# Nanobody substitutions at the interface with a Eubacteriales nuclease domain protein

An arginine on a target helix stood out in the starting complex, where three residues of the binder's CDR2 loop converged on it. The target was the Phage-Barnase-EndoU-ColicinE5/D-RelE like nuclease 3 domain-containing protein from Eubacteriales, possibly a single domain of it, and the binder was a 122-residue nanobody.

Target sequence: MKTLNPNWNDLKKIAATRVPELLYQTEYSFVGLIDLNHHTISRCRLDAKSGEDFLTSTDSYERICELMKRLHIPPVDYDYFDSHNPLTKVKHALDTHGNYSYTLHHVKNNKEQIVRYNFVYFDKEQQLVLSTIQDISYLAYQDFVTGDLNRIGF

Starting nanobody: QVQLVESGGGSVQAGGSLRLSCAASGSISSFDVMGWYRQAPGKQRELVAAILINGGLMYADFVKGRFTISRDNAKNTVYLQMNSLKPEDTAVYYCKAEKLNWFSPLPDPDYWGQGTQVTVSS

Folding the sequences together gives this model.
């Protein structure tokens, strides 16, 4: 397991307060906190009763990306995912544009969905990034019907 | 809710073989990843081998073809066949079962076995 942030206990308390404020009106299939310095990703448990339980399931960012790729991403999209997921790419995009997102297909239980990965700094000084994943499949259908689709599905 | 019980550890001379078993109290086909980890005295716990629900295999570099992970879904058991054992393989070996419920609002816990000691004498 990768080394945890030395301020982990303080981070848990701050994240429990700040992360829900940042997510107010959006439904997400995943919400996580990335530590760019230690290359970790922690799952945010939005139903936690206290800060002690808010950040769970801390793992290596690269391990989680590799597992997600092998389990959920169609092989035709491996190169696309590999070109977008590295933390160096994420950091560069955040430092340049203030946010970063990309869209690709996931497969779960033999069903295909279109998902959007989003990144924004949670705390730039501490190099902490808020990461979310949204199932946006219905937006592709909605855009097809309403006529405002760019390339949500690519 | 799922218990993992390792067996098959013990003492063996260098060059020998052991087969570790990890029996689950529930269906192992409900986990995305099942794997073996080891921890030697004074070292961090490290991955040895993993088998993914879709059949994919992962091995640590130090395995170098000496170990083979496999599963028997009917027996709810995962195996680690260890051949050509070296004194450096001496460690407690742990079975782990994971669901990557990163797309669910409620995470399931990871499950660990109690560990089984492997000792390789020179």
């Amino acid at each position: 397991m990768k080394t945890l942030n030395p301020n982990w206990n303080d981070l848990k308390k701050i994240a429990a307060t700040r992360v829900p404020e940042l997510l107010y009106q959006t439904e997400y299939s995943f919400v996580g906190l990335i530590d760019l310095n230690h290359h970790t990703i922690s799952r945010c448990r939005l139903d936690a009763k206290s800060g002690e339980d808010f950040l769970t399931s801390t793992d290596s960012y690269e391990r989680i990306c590799e597992l997600m790729k092998r389990l959920h991403i169609p092989p035709v999209d491996y190169d696309y995912f590999d070109s977008h997921n590295p933390l160096t790419k994420v950091k560069h995009a955040l430092d340049t544009h203030g946010n970063y997102s990309y869209t690709l297909h996931h497969v779960k239980n033999n069903k295909e969905q279109i998902v959007r990965y989003n990144f924004v700094y949670f705390d730039k000084e501490q190099q902490l990034v808020l990461s979310t994943i949204q199932d946006i499949s219905y937006l592709a259908y909605q855009d097809f019907v309403t006529g405002d689709l760019n390339r949500i599905g690519f | 809710q799922v218990q993992l019980v390792e067996s098959g550890g013990g003492s063996v001379q260098a060059g020998g073989s052991l087969r570790l078993s990890c029996a689950a109290s529930g269906s192992i086909s409900s986990f995305d990843v099942m794997g073996w980890y080891r921890q030697a005295p004074g070292k961090q716990r490290e991955l040895v081998a993993a088998i993914l629900i879709n059949g994919g295999l992962m091995y640590a570099d130090f395995v170098k073809g000496r170990f083979t992970i496999s599963r028997d879904n009917a027996k709810n058991t995962v195996y680690l066949q260890m051949n050509s054992l070296k004194p450096e393989d001496t460690a407690v070996y742990y079975c782990k079962a994971e669901k990557l419920n990163w797309f669910s609002p409620l995470p399931d816990p990871d499950y660990w076995g109690q560990g089984t000691q492997v000792t390789v004498s020179s």

Numbering ran sequentially along each chain, with no antibody scheme applied. CDR2 met that arginine, R70, and its neighbour L71, while CDR3 reached from the same helix to target strand residues including S29, F30 and R43. All structures and effects on binding were computed, and none was measured experimentally.

(1) M58->W replaced a CDR2 methionine that lay against target R70. For this binder, predicted association was disfavored relative to the starting design, which remained the current lead. No reliable binding arrangement emerged, possibly because the rigid indole could not fit where the flexible methionine had.

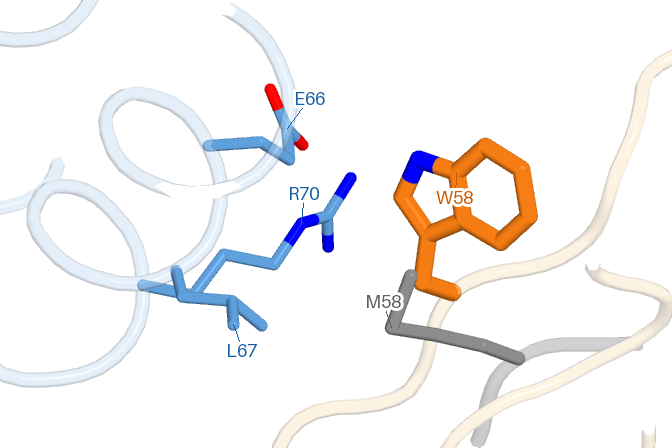
M58->W near target E66, L67 and R70, with the old side chain in gray, the new one in orange and target residues in blue. Here and below, any dashes link polar atoms that lie close in one sampled model; the text follows the consensus of the predictions, so the two can differ.

(2) G56->Y added a side chain at a CDR2 position with no persistent target contact. Carrying it, the binder was improved in predicted binding and became the current lead. Y56 rested against target R70 and hydrogen-bonded to it, and binder L52 gained contact with target L67. Tyrosine probably suited the arginine by offering both a flat ring and a polar hydroxyl.

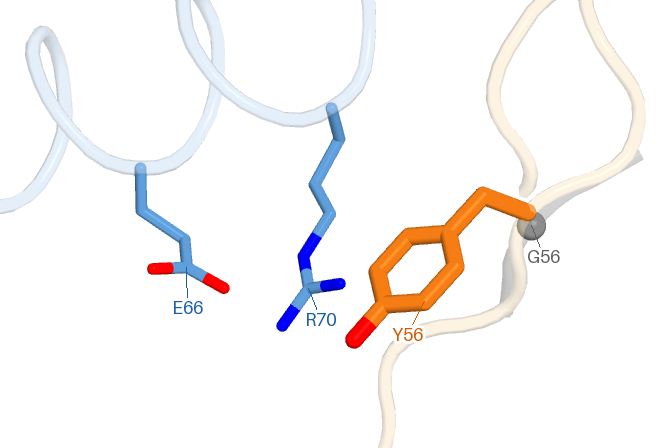
G56->Y beside target E66 and R70.

(3) L52->I altered the CDR2 leucine nestled against target L67, R70 and L71. Here the substitution sharply lowered predicted binding. The complex could not be modelled with confidence, suggesting that this helical surface required a particular shape as well as hydrophobicity, since isoleucine branches closer to the backbone.

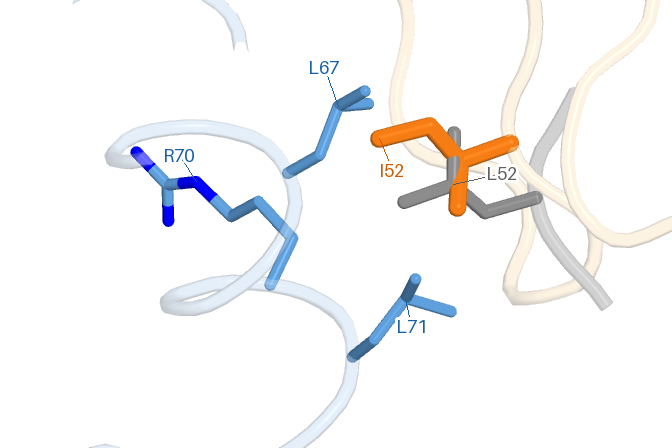
L52->I beside target L67, R70 and L71.

(4) L52->P + S104->Q changed the same leucine and a CDR3 serine that made a backbone hydrogen bond to target R43. Placed in the current lead, the pair shifted predicted binding very unfavorably. No dependable structure resulted. Proline may have distorted CDR2, but its effect could not be separated from the glutamine's.

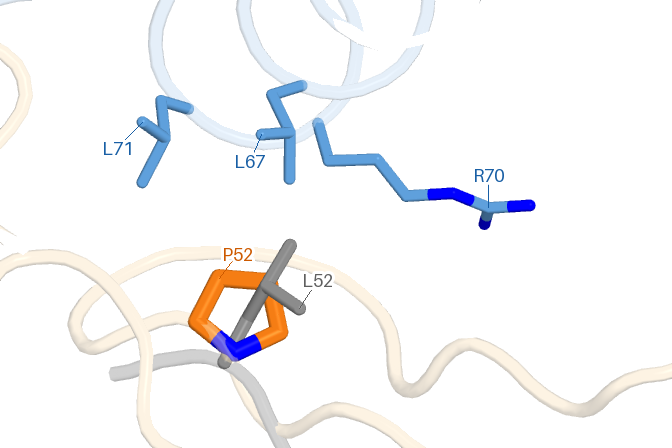
L52->P beside target L67, R70 and L71.

(5) L106->R replaced a CDR3 leucine with a backbone hydrogen bond to target R43. In this variant, the predicted interaction was roughly preserved, and the substitution was not carried forward. R106 formed a salt bridge with target D47, but binder N101 lost its backbone bond to R43, so gains and losses may have cancelled.

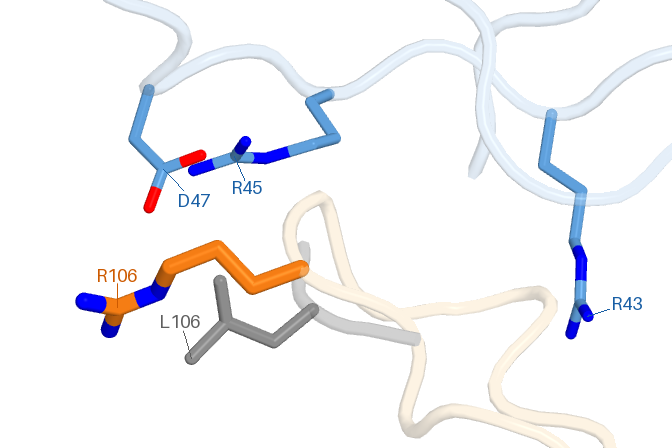
L106->R beside target R43, R45 and D47.

(6) N54->K replaced the CDR2 asparagine that hydrogen-bonded to the backbone of target R70. Against the current lead, the computed outcome was strongly negative for binding. The binder's placement became uncertain, perhaps because lysine was too long to reproduce the bond and brought positive charge near the arginine.

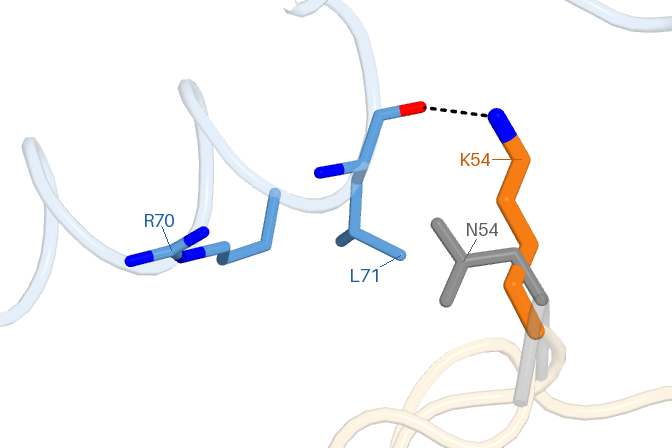
N54->K beside target R70 and L71.

(7) W102->F reduced a CDR3 aromatic side chain that touched target F30, I41, R43, S57 and I64. Predicted association was favored over the current lead, which this design replaced. F102 kept F30 and I64, reached target M68 and H72, and made a backbone hydrogen bond to target S29. Binder F103 and L106 also gained contacts with target Q113 and D47, respectively. The smaller ring apparently settled better against the helix.

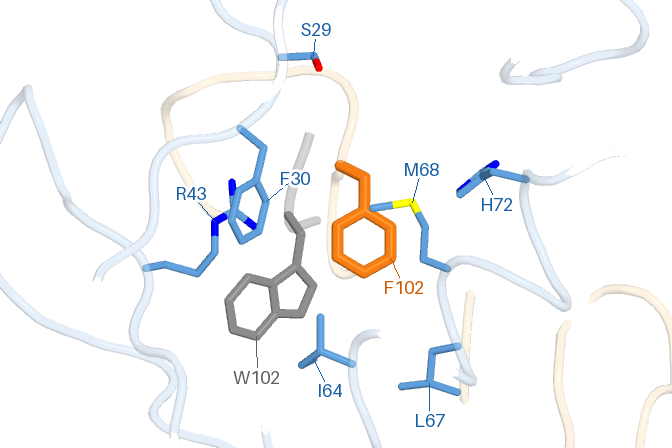
W102->F among target S29, F30, I64, M68 and H72.

(8) F102->Y added a hydroxyl to the ring lying among target F30, I64, M68 and H72. Carrying it, the binder was impaired in predicted binding relative to the current lead. Y102 lost H72 and the bond to S29. Binder F103 also left target Q113, and framework Y37 lost a hydrogen bond to target R63. The largely nonpolar site probably accommodated the hydroxyl poorly.

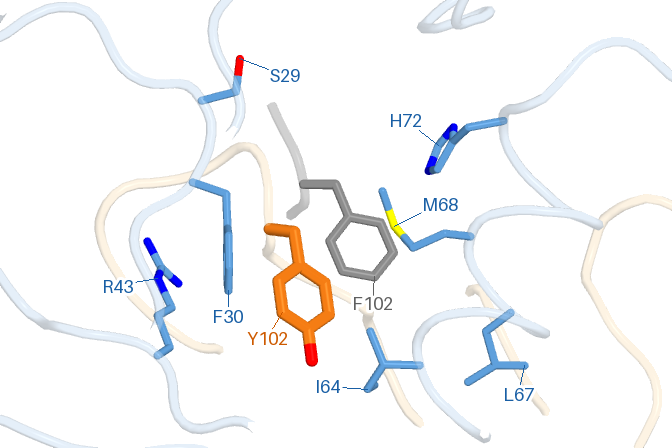
F102->Y among target S29, F30, I64, M68 and H72.

(9) E98->R + L106->P changed two CDR3 residues: a glutamate that formed a salt bridge with target R63 near target D59, and a leucine touching target D47. Together they greatly lowered predicted binding. No credible complex was obtained. Repulsion from R63 was a plausible cause, although proline could also have strained the loop.

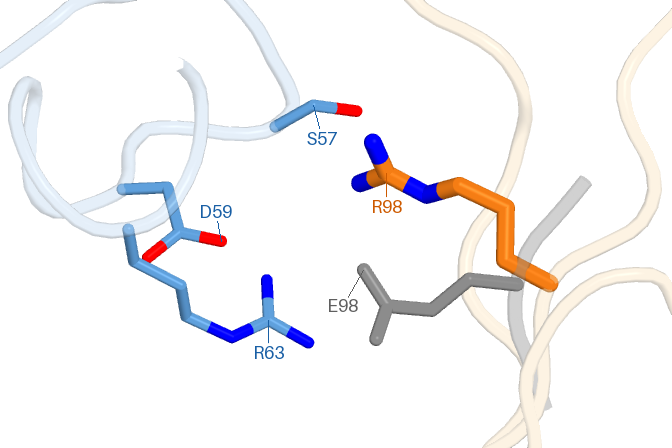
E98->R near target S57, D59 and R63, with the variant superimposed on the earlier design.

(10) N54->F put an aromatic ring in place of the amide bonded to the target R70 backbone. In the current lead, it caused a large unfavorable shift in predicted binding. The interface was left unresolved, plausibly because a phenyl ring cannot supply that hydrogen bond.

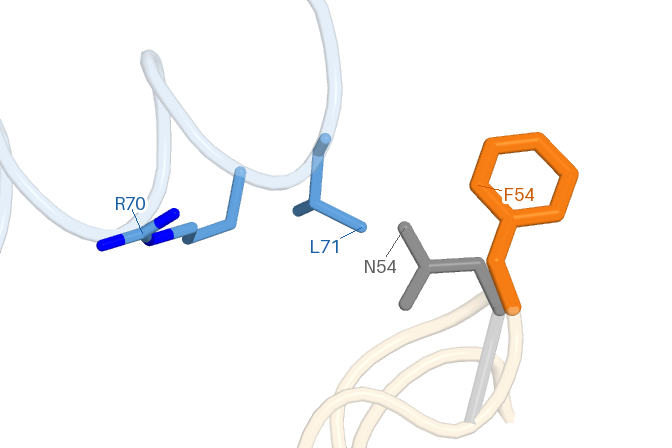
N54->F near target R70 and L71, with the variant superimposed on the earlier design.

(11) P107->K + D108->P replaced a CDR3 proline touching target R43 and R45 and an aspartate with no lasting contact. In this variant, the predicted interaction was greatly strengthened, and it became the current lead. K107 lay along target R43 and S57, while P108 found no steady partner. Binder F102, F103 and L106 gained target L67, M68 and R45, respectively, whereas binder Y37, M58 and F102 lost target R63, L67 and F30. Moving the proline may have reshaped the loop favorably, but neither substitution was tested alone.

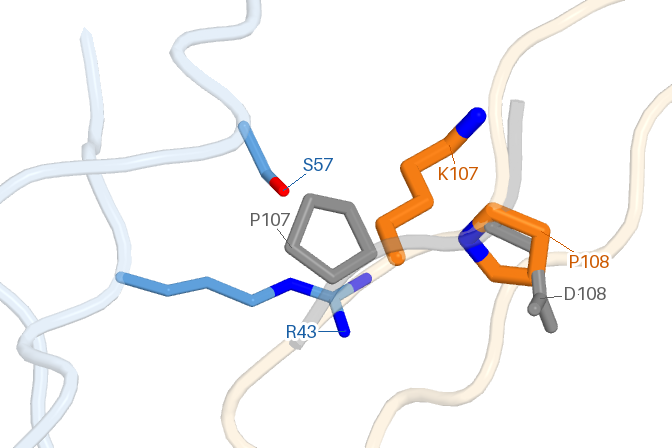
P107->K + D108->P near target R43 and S57, with the previous binder superimposed on the new complex.

(12) L52->F + P105->K changed the leucine against target L67, R70 and L71 and a CDR3 proline that grazed target R43, R45, D47 and T56. The computed outcome was strongly negative for binding compared with the current lead. Without a trustworthy structure, crowding at the helix and loss of CDR3 rigidity both remained possible explanations.

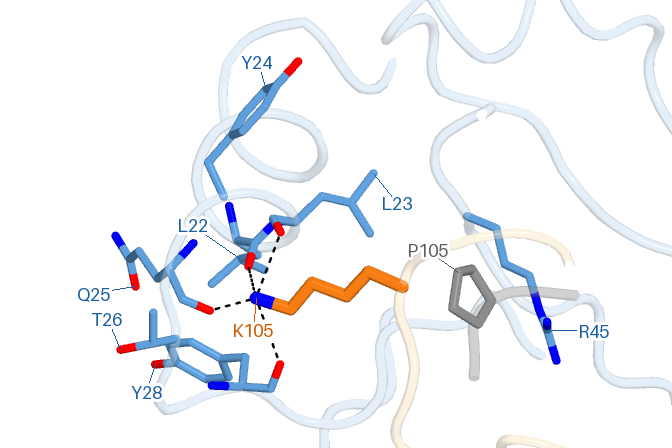
P105->K with target L22 through T26, Y28 and R45.

(13) Y56->V removed the ring and hydroxyl that engaged target R70. For this binder, predicted association was disfavored relative to the current lead. V56 only brushed the arginine, supporting the inference that tyrosine's reach and hydrogen bond were useful.

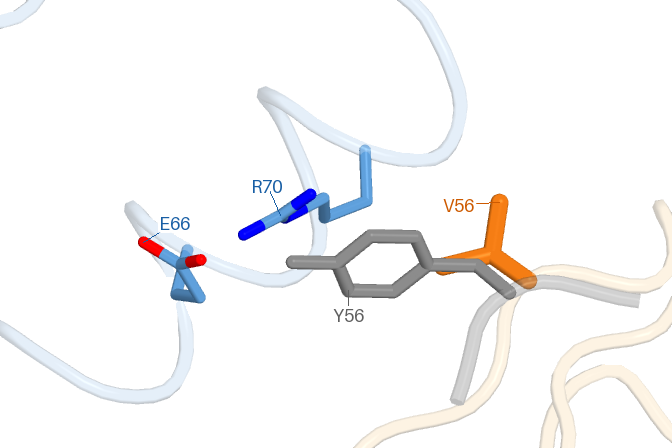
Y56->V beside target E66 and R70.

(14) K107->W replaced the lysine lying along target R43 and S57. Carrying tryptophan, the binder was severely impaired in predicted binding. W107 touched the same residues, while binder F103 lost target M68. The bulky ring may have disturbed the loop, but the contacts did not explain so large a decline.

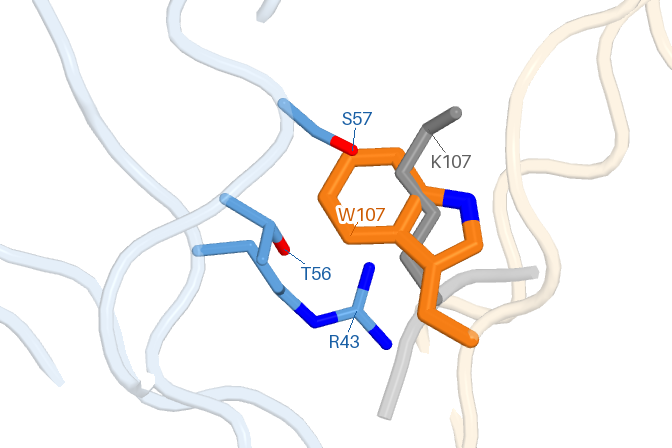
K107->W near target R43, T56 and S57, with the previous binder superimposed on the new complex.

(15) N54->I exchanged the asparagine bonded to the target R70 backbone for a nonpolar residue of similar size. Here predicted binding fell steeply. No well-defined complex emerged, as with lysine and phenylalanine, which pointed to loss of the amide's hydrogen bond as the shared cause.

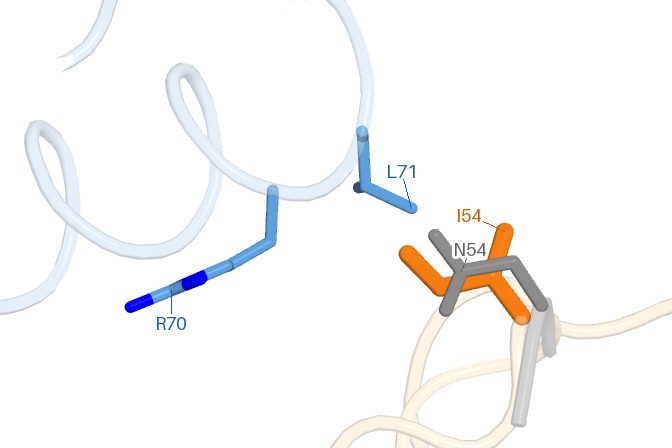
N54->I beside target R70 and L71.

(16) L52->A shortened the leucine spanning target L67, R70 and L71. Placed in the current lead, it shifted predicted binding unfavorably. A52 merely skimmed L71, binder Y56 moved its hydrogen bond from R70 to target E66, and binder L106 lost target R45. Binder V33 gained L67, apparently without making up for the missing side chain. The penalty was milder than for isoleucine in an earlier lead, suggesting that a gap was more tolerable than a mismatched shape.

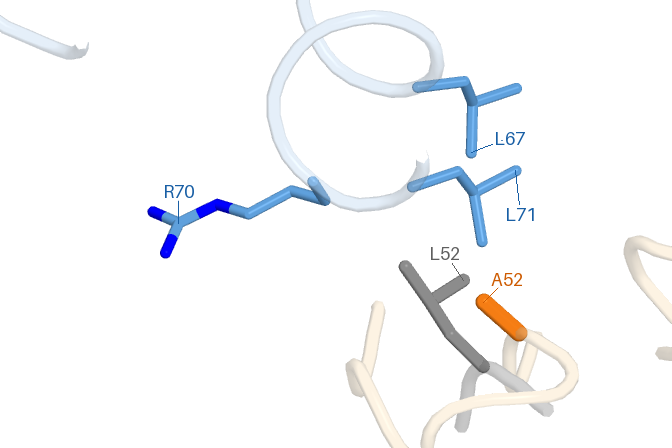
L52->A beside target L67, R70 and L71.

(17) F102->D put a carboxylate where the ring had met target I64, L67, M68 and H72. In this variant, the predicted interaction was greatly weakened. The binder shifted, leaving D102 in only marginal contact with target S29. Binder F103 lost M68 and H72, and binder N101 lost its bond to target R43, although V33 and M58 reached target L67 and framework L47 reached target R63. The hydrophobic patch probably could not accommodate a charge.

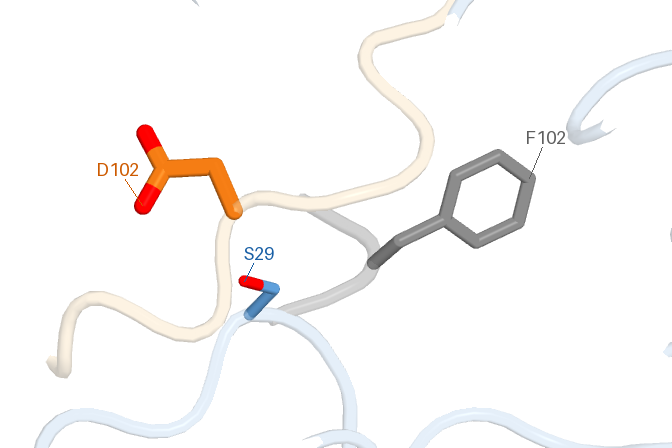
F102->D near target S29, with the previous binder superimposed on the new complex.

(18) F102->N + F103->S removed that same ring and its neighbour, which touched target S29, M68, H72, H106 and K108. Against the current lead, the computed outcome was strongly negative for binding. The binder could not be placed reliably. Small polar residues presumably left the hydrophobic patch uncovered, though their separate effects were unknown.

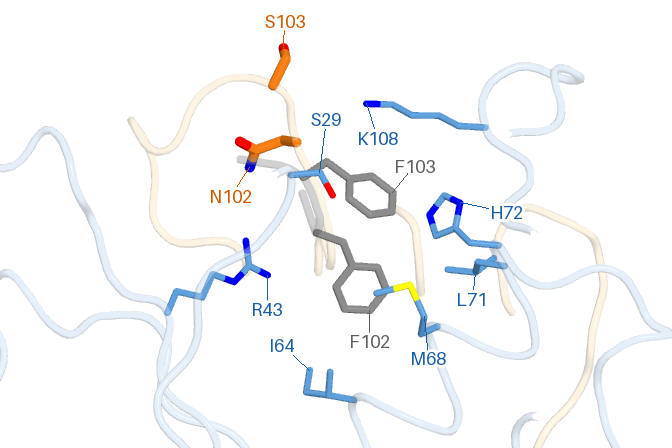
F102->N + F103->S near target S29, I64, M68, H72 and K108, with the variant superimposed on the earlier design.

The best design overall was design 11, carrying G56->Y + W102->F + P107->K + D108->P. Its interface was modelled with confidence, and its predicted binding was far better than that of the starting nanobody.

Final nanobody: QVQLVESGGGSVQAGGSLRLSCAASGSISSFDVMGWYRQAPGKQRELVAAILINGYLMYADFVKGRFTISRDNAKNTVYLQMNSLKPEDTAVYYCKAEKLNFFSPLKPPDYWGQGTQVTVSS

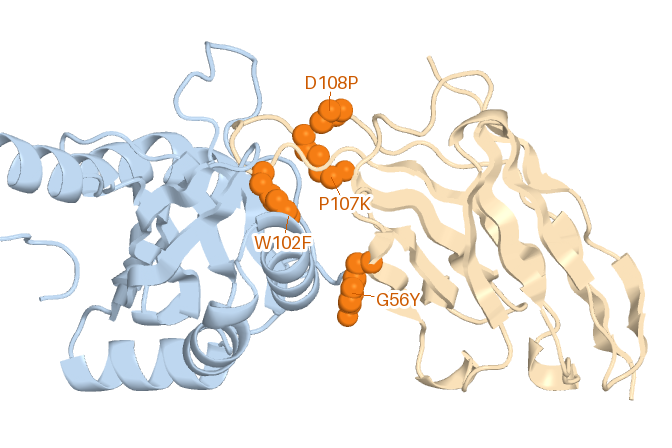
The final complex, with the target in pale blue, the binder in pale orange and side chains differing from the start as orange spheres.

In CDR2, the predictions favored leucine at 52 against target L67, R70 and L71, asparagine at 54 for the R70 backbone, and tyrosine at 56 alongside R70. In CDR3, they favored phenylalanine at 102 on target I64, L67, M68 and H72, with F103 beside it, and the lysine and proline pair at 107 and 108. The best design also kept the salt bridge from E98 to target R63, and held target R43 through backbone hydrogen bonds from L100, N101 and S104.

An added salt bridge to target D47 brought no predicted gain. The predictions argued against reshaping or shortening binder L52, replacing the N54 amide, trading Y56 for valine, placing tryptophan at 58 or 107, and introducing polarity or charge at 102. Charge reversal at 98 was also disfavored, though it was tested only together with proline at 106.